# Mutating a minibinder against a Bacillota general stress protein

The target was the general stress protein FMN-binding split barrel domain-containing protein from Bacillota.

Target sequence: MISKAEAIMREAETAVIALIDEDGFPRASTISSLKTEGISHAWFATGLKSGKAQCIRLNNKAGLCYCDGSNNVTLMGTVEILTEPEIKKEMWVDWFINHFPGGAADPEYCILKFSTEKMVLWIDSGYEELSLK

Starting binder sequence: FIEGALELLREHREELDRLAALLAQDPNNDDAMQQFFIRMERLMRTARRKAEARGLDFEEAKAAIIDELSN

All structures and binding outcomes here were predicted from models of the complex, and none was measured.

## 1. D30E+R42M

The affinity of D30E+R42M was estimated to be lower than that of the starting binder, which remained the parent sequence. Binder D30 had hydrogen-bonded to target T46 and formed a salt bridge with target K52, while binder R42 had paired with target E13. Methionine cannot replace that charge, but the candidate could not be placed reliably, leaving the cause uncertain.

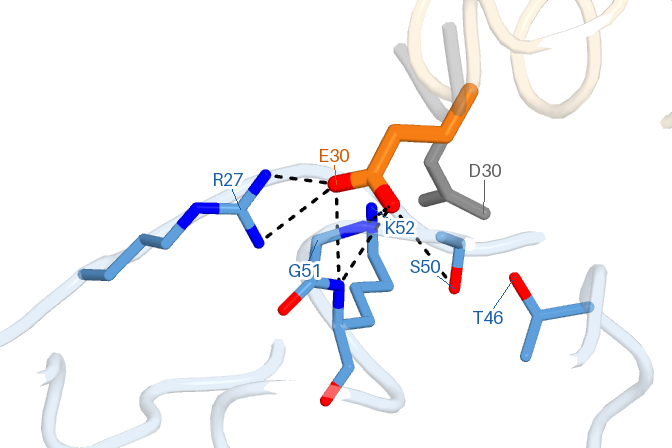
D30E, with the old side chain gray, the new one orange, and target R27, T46, S50, G51 and K52 blue. Each close-up shows one of several predicted models, with close polar atoms joined by dashes; the description keeps to bonds found in a majority of the models.

## 2. E41R+R45A

E41R+R45A was predicted to leave binding about unchanged, and the parent sequence stayed. Binder R41 kept the glutamate's contact with target W95 and added hydrogen bonds to the backbone of target E13 and S33. Binder A45 gave up a salt bridge to target E13 and a hydrogen bond to the target E11 backbone. Gains and losses may have cancelled.

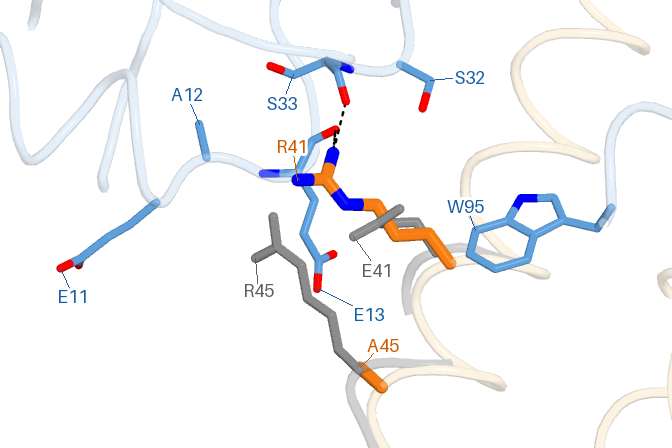
E41R+R45A beside target E11, E13, S33 and W95.

## 3. I2S

Built from the parent sequence, I2S was predicted to be the stronger binder and was carried forward. Neither isoleucine nor serine at this binder loop position made lasting contact with the target, so the contacts did not explain the gain.

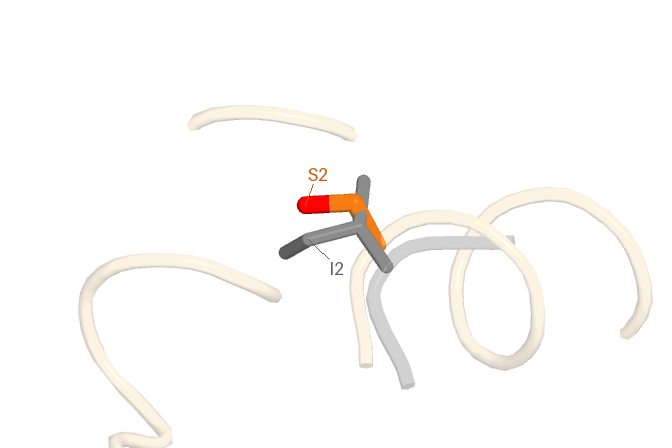
I2S, with no target residue near enough to draw.

## 4. E14A+F36Y+E41R

The modelled interaction of E14A+F36Y+E41R gained strength, making this the parent sequence. Binder position 14, in helix 1, stayed off the interface, and Y36 rested against target N98 as phenylalanine had. Binder R41 traded contact with target W95 for hydrogen bonds to the backbone of target A12, E13 and S33, while binder F37, R42 and R45 lost some contacts. Arginine can donate to backbone carbonyls where glutamate cannot, which plausibly helped, though no mutation was isolated.

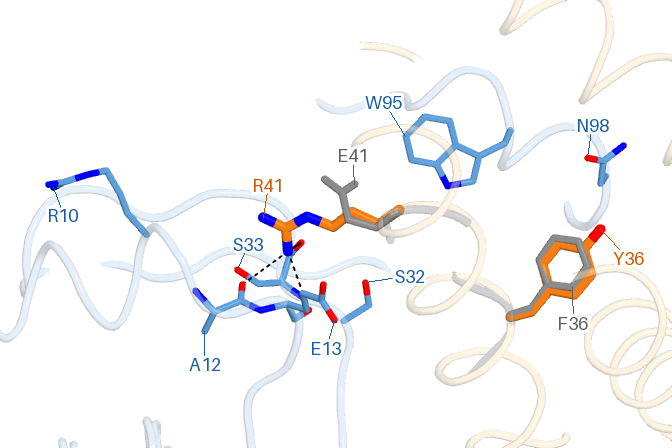
E41R and F36Y with target A12, E13, S33, W95 and N98.

## 5. M33R+L69F

Carrying M33R+L69F, the binder was impaired in predicted binding, and both mutations were dropped. Binder M33 had nestled against target T46, H99 and F100; arginine kept the rings but lost T46. Binder D30 also lost its salt bridge to target R27. Binder position 69 only grazed target N98 either way, so charge at the partly aromatic site was the likelier problem.

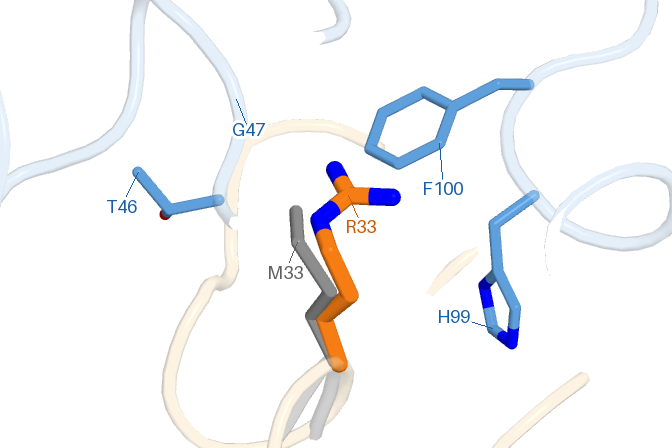
M33R among target T46, G47, H99 and F100.

## 6. D67A

The estimated affinity of D67A was close to that of the parent sequence, which was retained. This position in binder helix 3 had no persistent target contact before or after, consistent with a dispensable carboxylate.

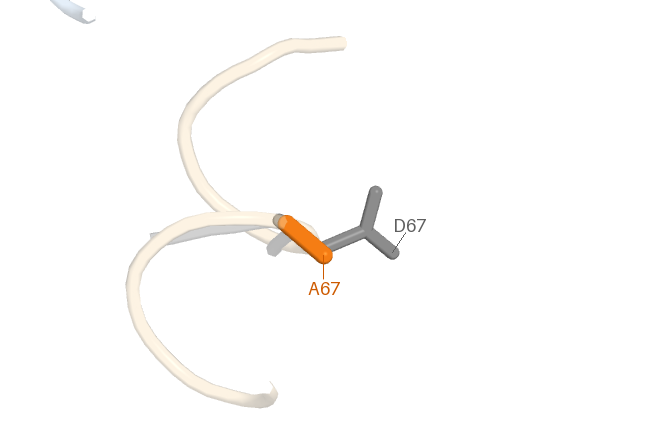
D67A, with no target residue within drawing distance.

## 7. F37M+R45V+L69Q

F37M+R45V+L69Q was predicted to make a far poorer binder than the parent sequence and was discarded. Binder F37 had lain against target F96, whereas binder R45 only skimmed target E11 and E13, and binder L69 target N98. Losing the aromatic pairing was a reasonable suspect, but the model gave no dependable binding arrangement in which to check it.

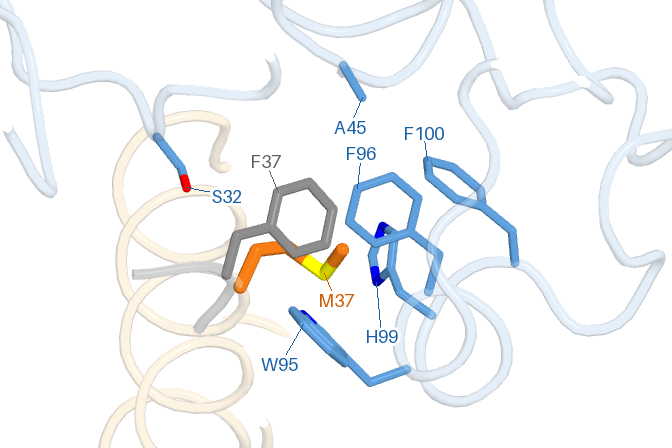
F37M laid onto the earlier design's pose, near target S32, A45, F96 and F100.

## 8. L23K+D30S+Q34N

L23K+D30S+Q34N came out much weaker than the parent sequence in the prediction and was not kept. Binder D30 had paired with target R27 and hydrogen-bonded to the backbone of target G51 and K52; serine made only glancing contacts. Binder N34, a carbon shorter than glutamine, still met target I31 but lost the hydrogen bonds to the target S32 and A45 backbone. Binder K23 preserved contact with target H99, so the lost polar anchors probably mattered more.

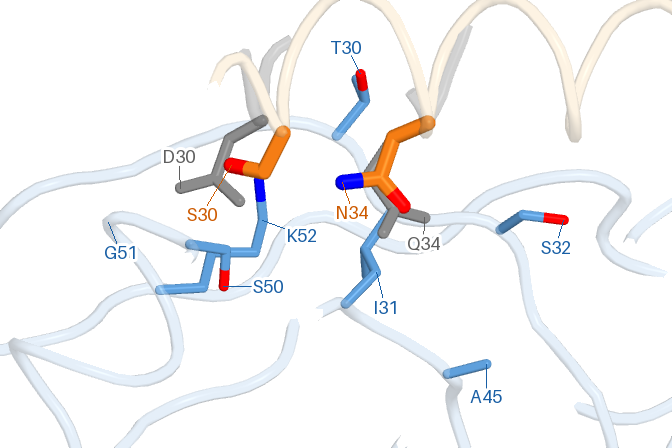
D30S and Q34N with target I31, S32, A45, G51 and K52.

## 9. R41Y+M44I

The computed interaction of R41Y+M44I lost a great deal of strength, so the parent sequence stood. Binder Y41 leaned on target E13 and W95 without arginine's backbone hydrogen bonds, and binder I44 met W95 as methionine had. The bridge from binder D30 to target R27 also disappeared. Ring packing seemed a poor substitute for arginine's several donors.

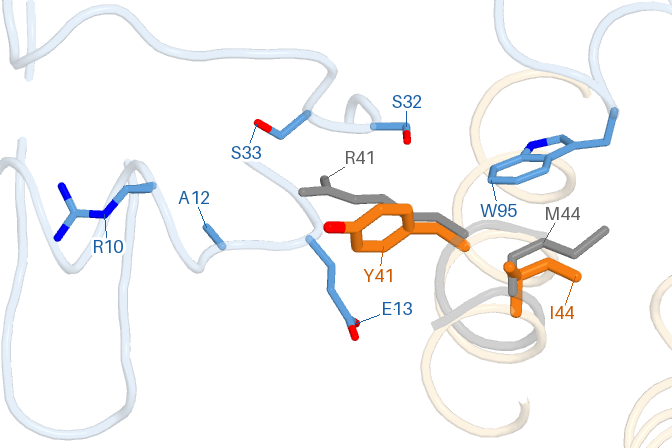
R41Y+M44I beside target A12, E13, S33 and W95.

## 10. D30E

With D30E alone, predicted binding was impaired relative to the parent sequence, and aspartate stayed. Binder E30 kept the bridge to target R27 and the backbone hydrogen bonds, and even added a bridge to target K52. However, binder N28 lost target K49, and binder R41 lost its hydrogen bond to the target E13 backbone. The extra methylene may have shifted the binder's seating.

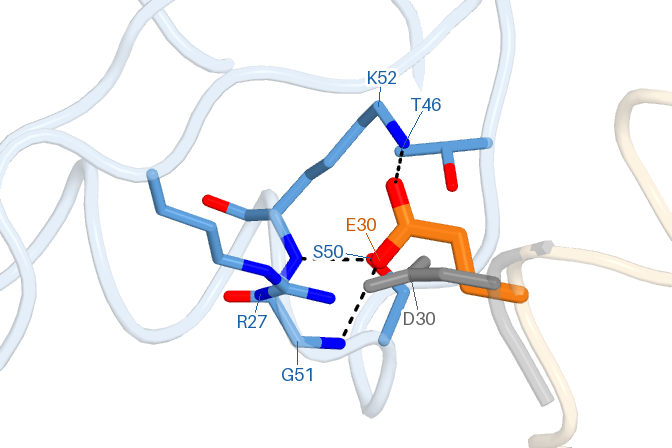
D30E with target R27, S50, G51 and K52.

## 11. D17E+P27G

The affinity of D17E+P27G was estimated to be far higher, and it became the parent sequence. Binder position 17 stayed clear of the target. In the binder loop, G27 lost proline's backbone hydrogen bond to target H99, and binder Q35 lost its bond to target T30.

In exchange, binder L23 reached target N98, and binder Y36 hydrogen-bonded to target N98 and the W95 backbone. A more flexible glycine loop may have let the helices settle better, although the mutations were not tested separately.

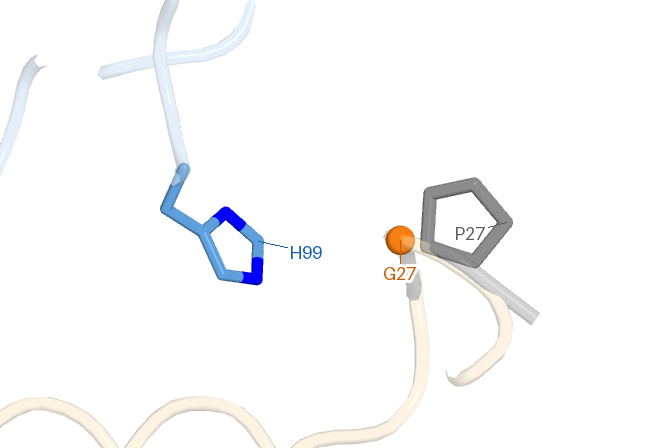
P27G next to target H99.

## 12. M33R+R41K

Against the new parent sequence, M33R+R41K was predicted to give a far poorer binder and was rejected. Binder R33 touched target F100 in place of methionine's T46, G47 and H99. Binder K41 held the target S33 backbone but lost the hydrogen bonds to target E13 and S32, suggesting that positive charge alone could not replace arginine's forked head. Either mutation could have contributed.

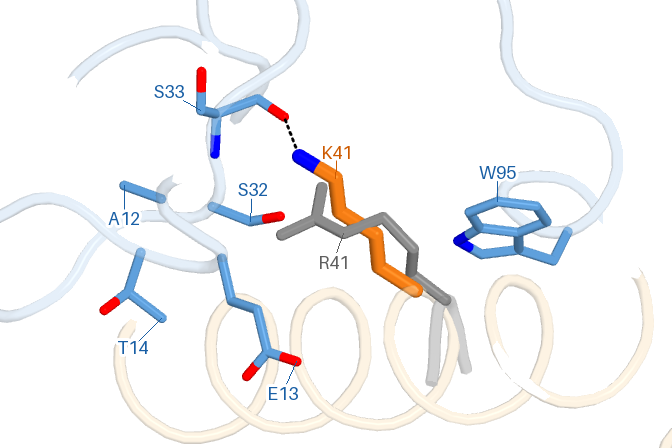
R41K near target E13, S32 and S33.

## 13. F37L+E68Y

Made from the parent sequence, F37L+E68Y was modelled as the weaker binder and set aside. Binder L37 still contacted target S32 and F96 but no longer reached A45. Binder position 68 made no sustained contact as either residue, so incomplete filling of the phenylalanine site was the likelier cause.

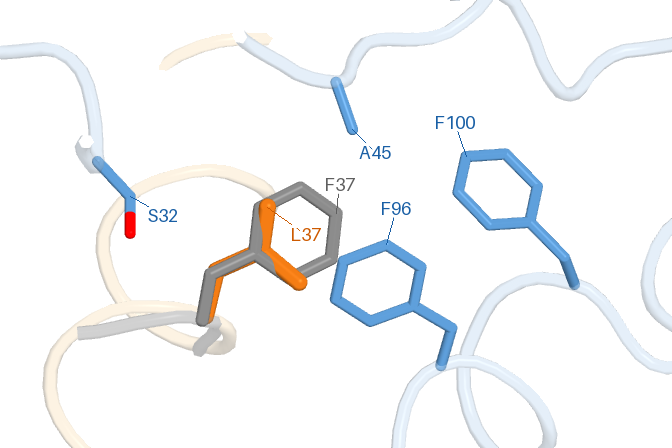
F37L among target S32, A45, F96 and F100.

## 14. D30W

The predicted interaction of D30W weakened sharply against the parent sequence, which was kept. Binder D30 had bridged to target R27 while fitting against target S50 and K52. No reliable placement emerged with tryptophan, which was presumably too bulky and lacked the complementary charge.

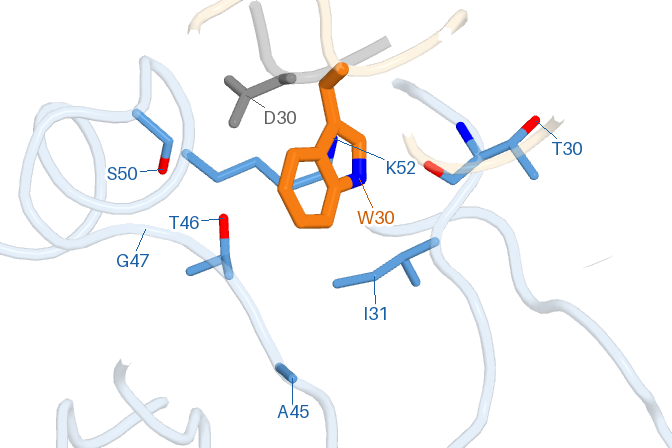
D30W laid onto the earlier design's pose, near target T46, S50 and K52.

## 15. D31N+R42E

Carrying D31N+R42E, the binder was expected to be severely impaired, and the parent sequence stayed. Binder position 31 brushed target S29 before, and S29 and K52 after. Binder R42 had formed a salt bridge with target E13; glutamate removed it and put like charges near each other. That reversal probably dominated, though binder L23, Y36 and R45 also lost contacts.

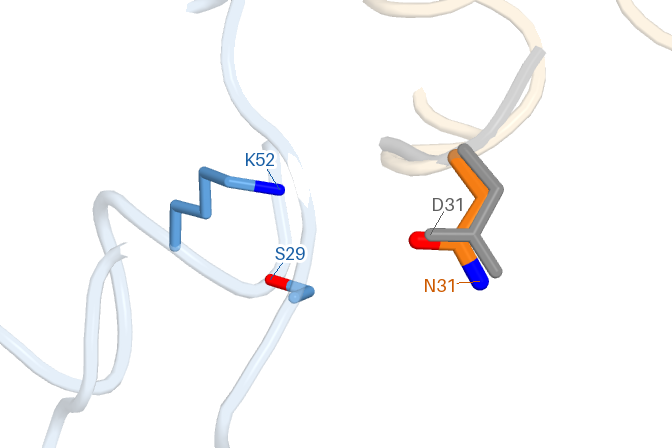
D31N beside target S29 and K52.

## 16. N28Q+D30N

The estimated affinity of N28Q+D30N fell below that of the parent sequence, and neither mutation was adopted. Binder Q28 loosened asparagine's contact with target K49. Binder N30 stayed against target S50 and K52 and hydrogen-bonded to T46, but a neutral amide could not keep the salt bridge to target R27. Either loss might account for the decline.

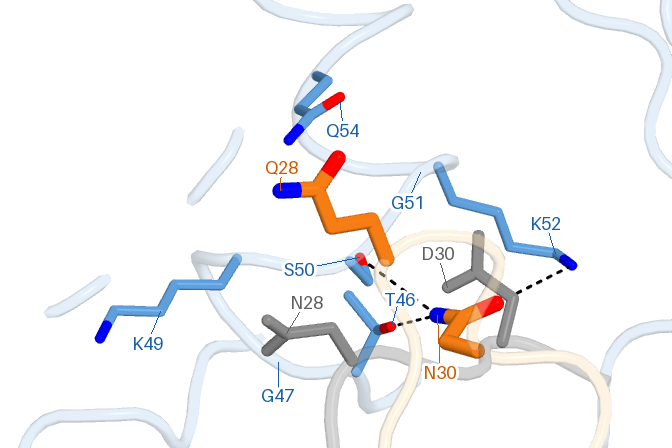
N28Q+D30N with target T46, K49, S50 and K52.

## 17. N28L+M40W

N28L+M40W was predicted to leave a far poorer binder than the parent sequence and was dropped. Binder N28 had rested against target K49, and binder M40 against target W95. Lost loop polarity or crowding between tryptophans could have been responsible, but the complex was too uncertain to tell.

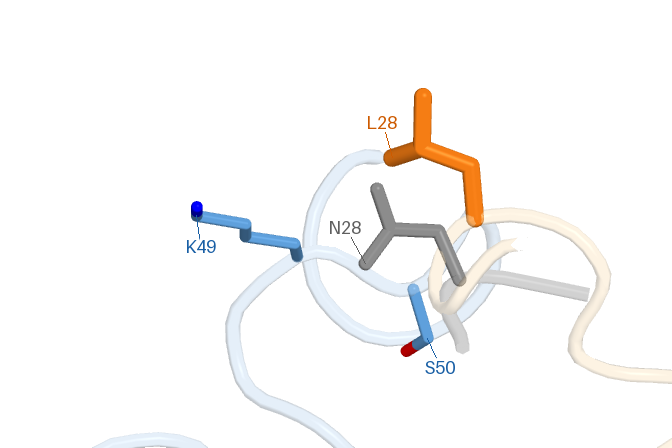
N28L near target K49 and S50.

## The final design and what the predictions favored

Candidate 11 was the best overall, carrying I2S+E14A+D17E+P27G+F36Y+E41R, and was predicted to bind far better than the start.

Final sequence: FSEGALELLREHRAELERLAALLAQDGNNDDAMQQYFIRMRRLMRTARRKAEARGLDFEEAKAAIIDELSN

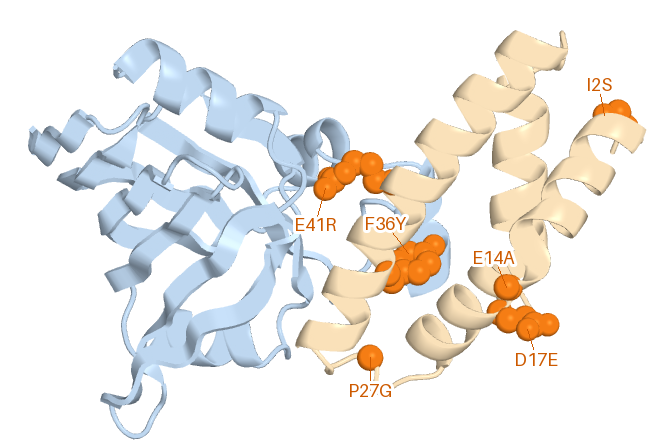
The final complex, with the target pale blue, the binder pale orange and side chains differing from the start as orange spheres.

The predictions favored an interface carried by binder helix 2. Its polar anchors were a short acid at binder 30 facing target R27 and K52, glutamine at 34 reaching the target S32 and A45 backbone, and arginines at 41 and 42 serving the target's backbone around E13 and S33 and the E13 carboxylate, respectively.

Along the target's aromatic stretch, W95 to F100, they favored binder methionine at 33, tyrosine at 36 and phenylalanine at 37, with M40 and M44 against target W95. Glycine at binder 27 accompanied the large gain, perhaps by freeing the loop.

The clearest things to avoid were longer or bulkier side chains at binder 30, which were tested alone. Evidence from combined mutations also argued against neutralizing binder 30, putting arginine at 33, shortening 34, removing the ring at 37, changing R41 to lysine or tyrosine, and giving up the positive charge at 42.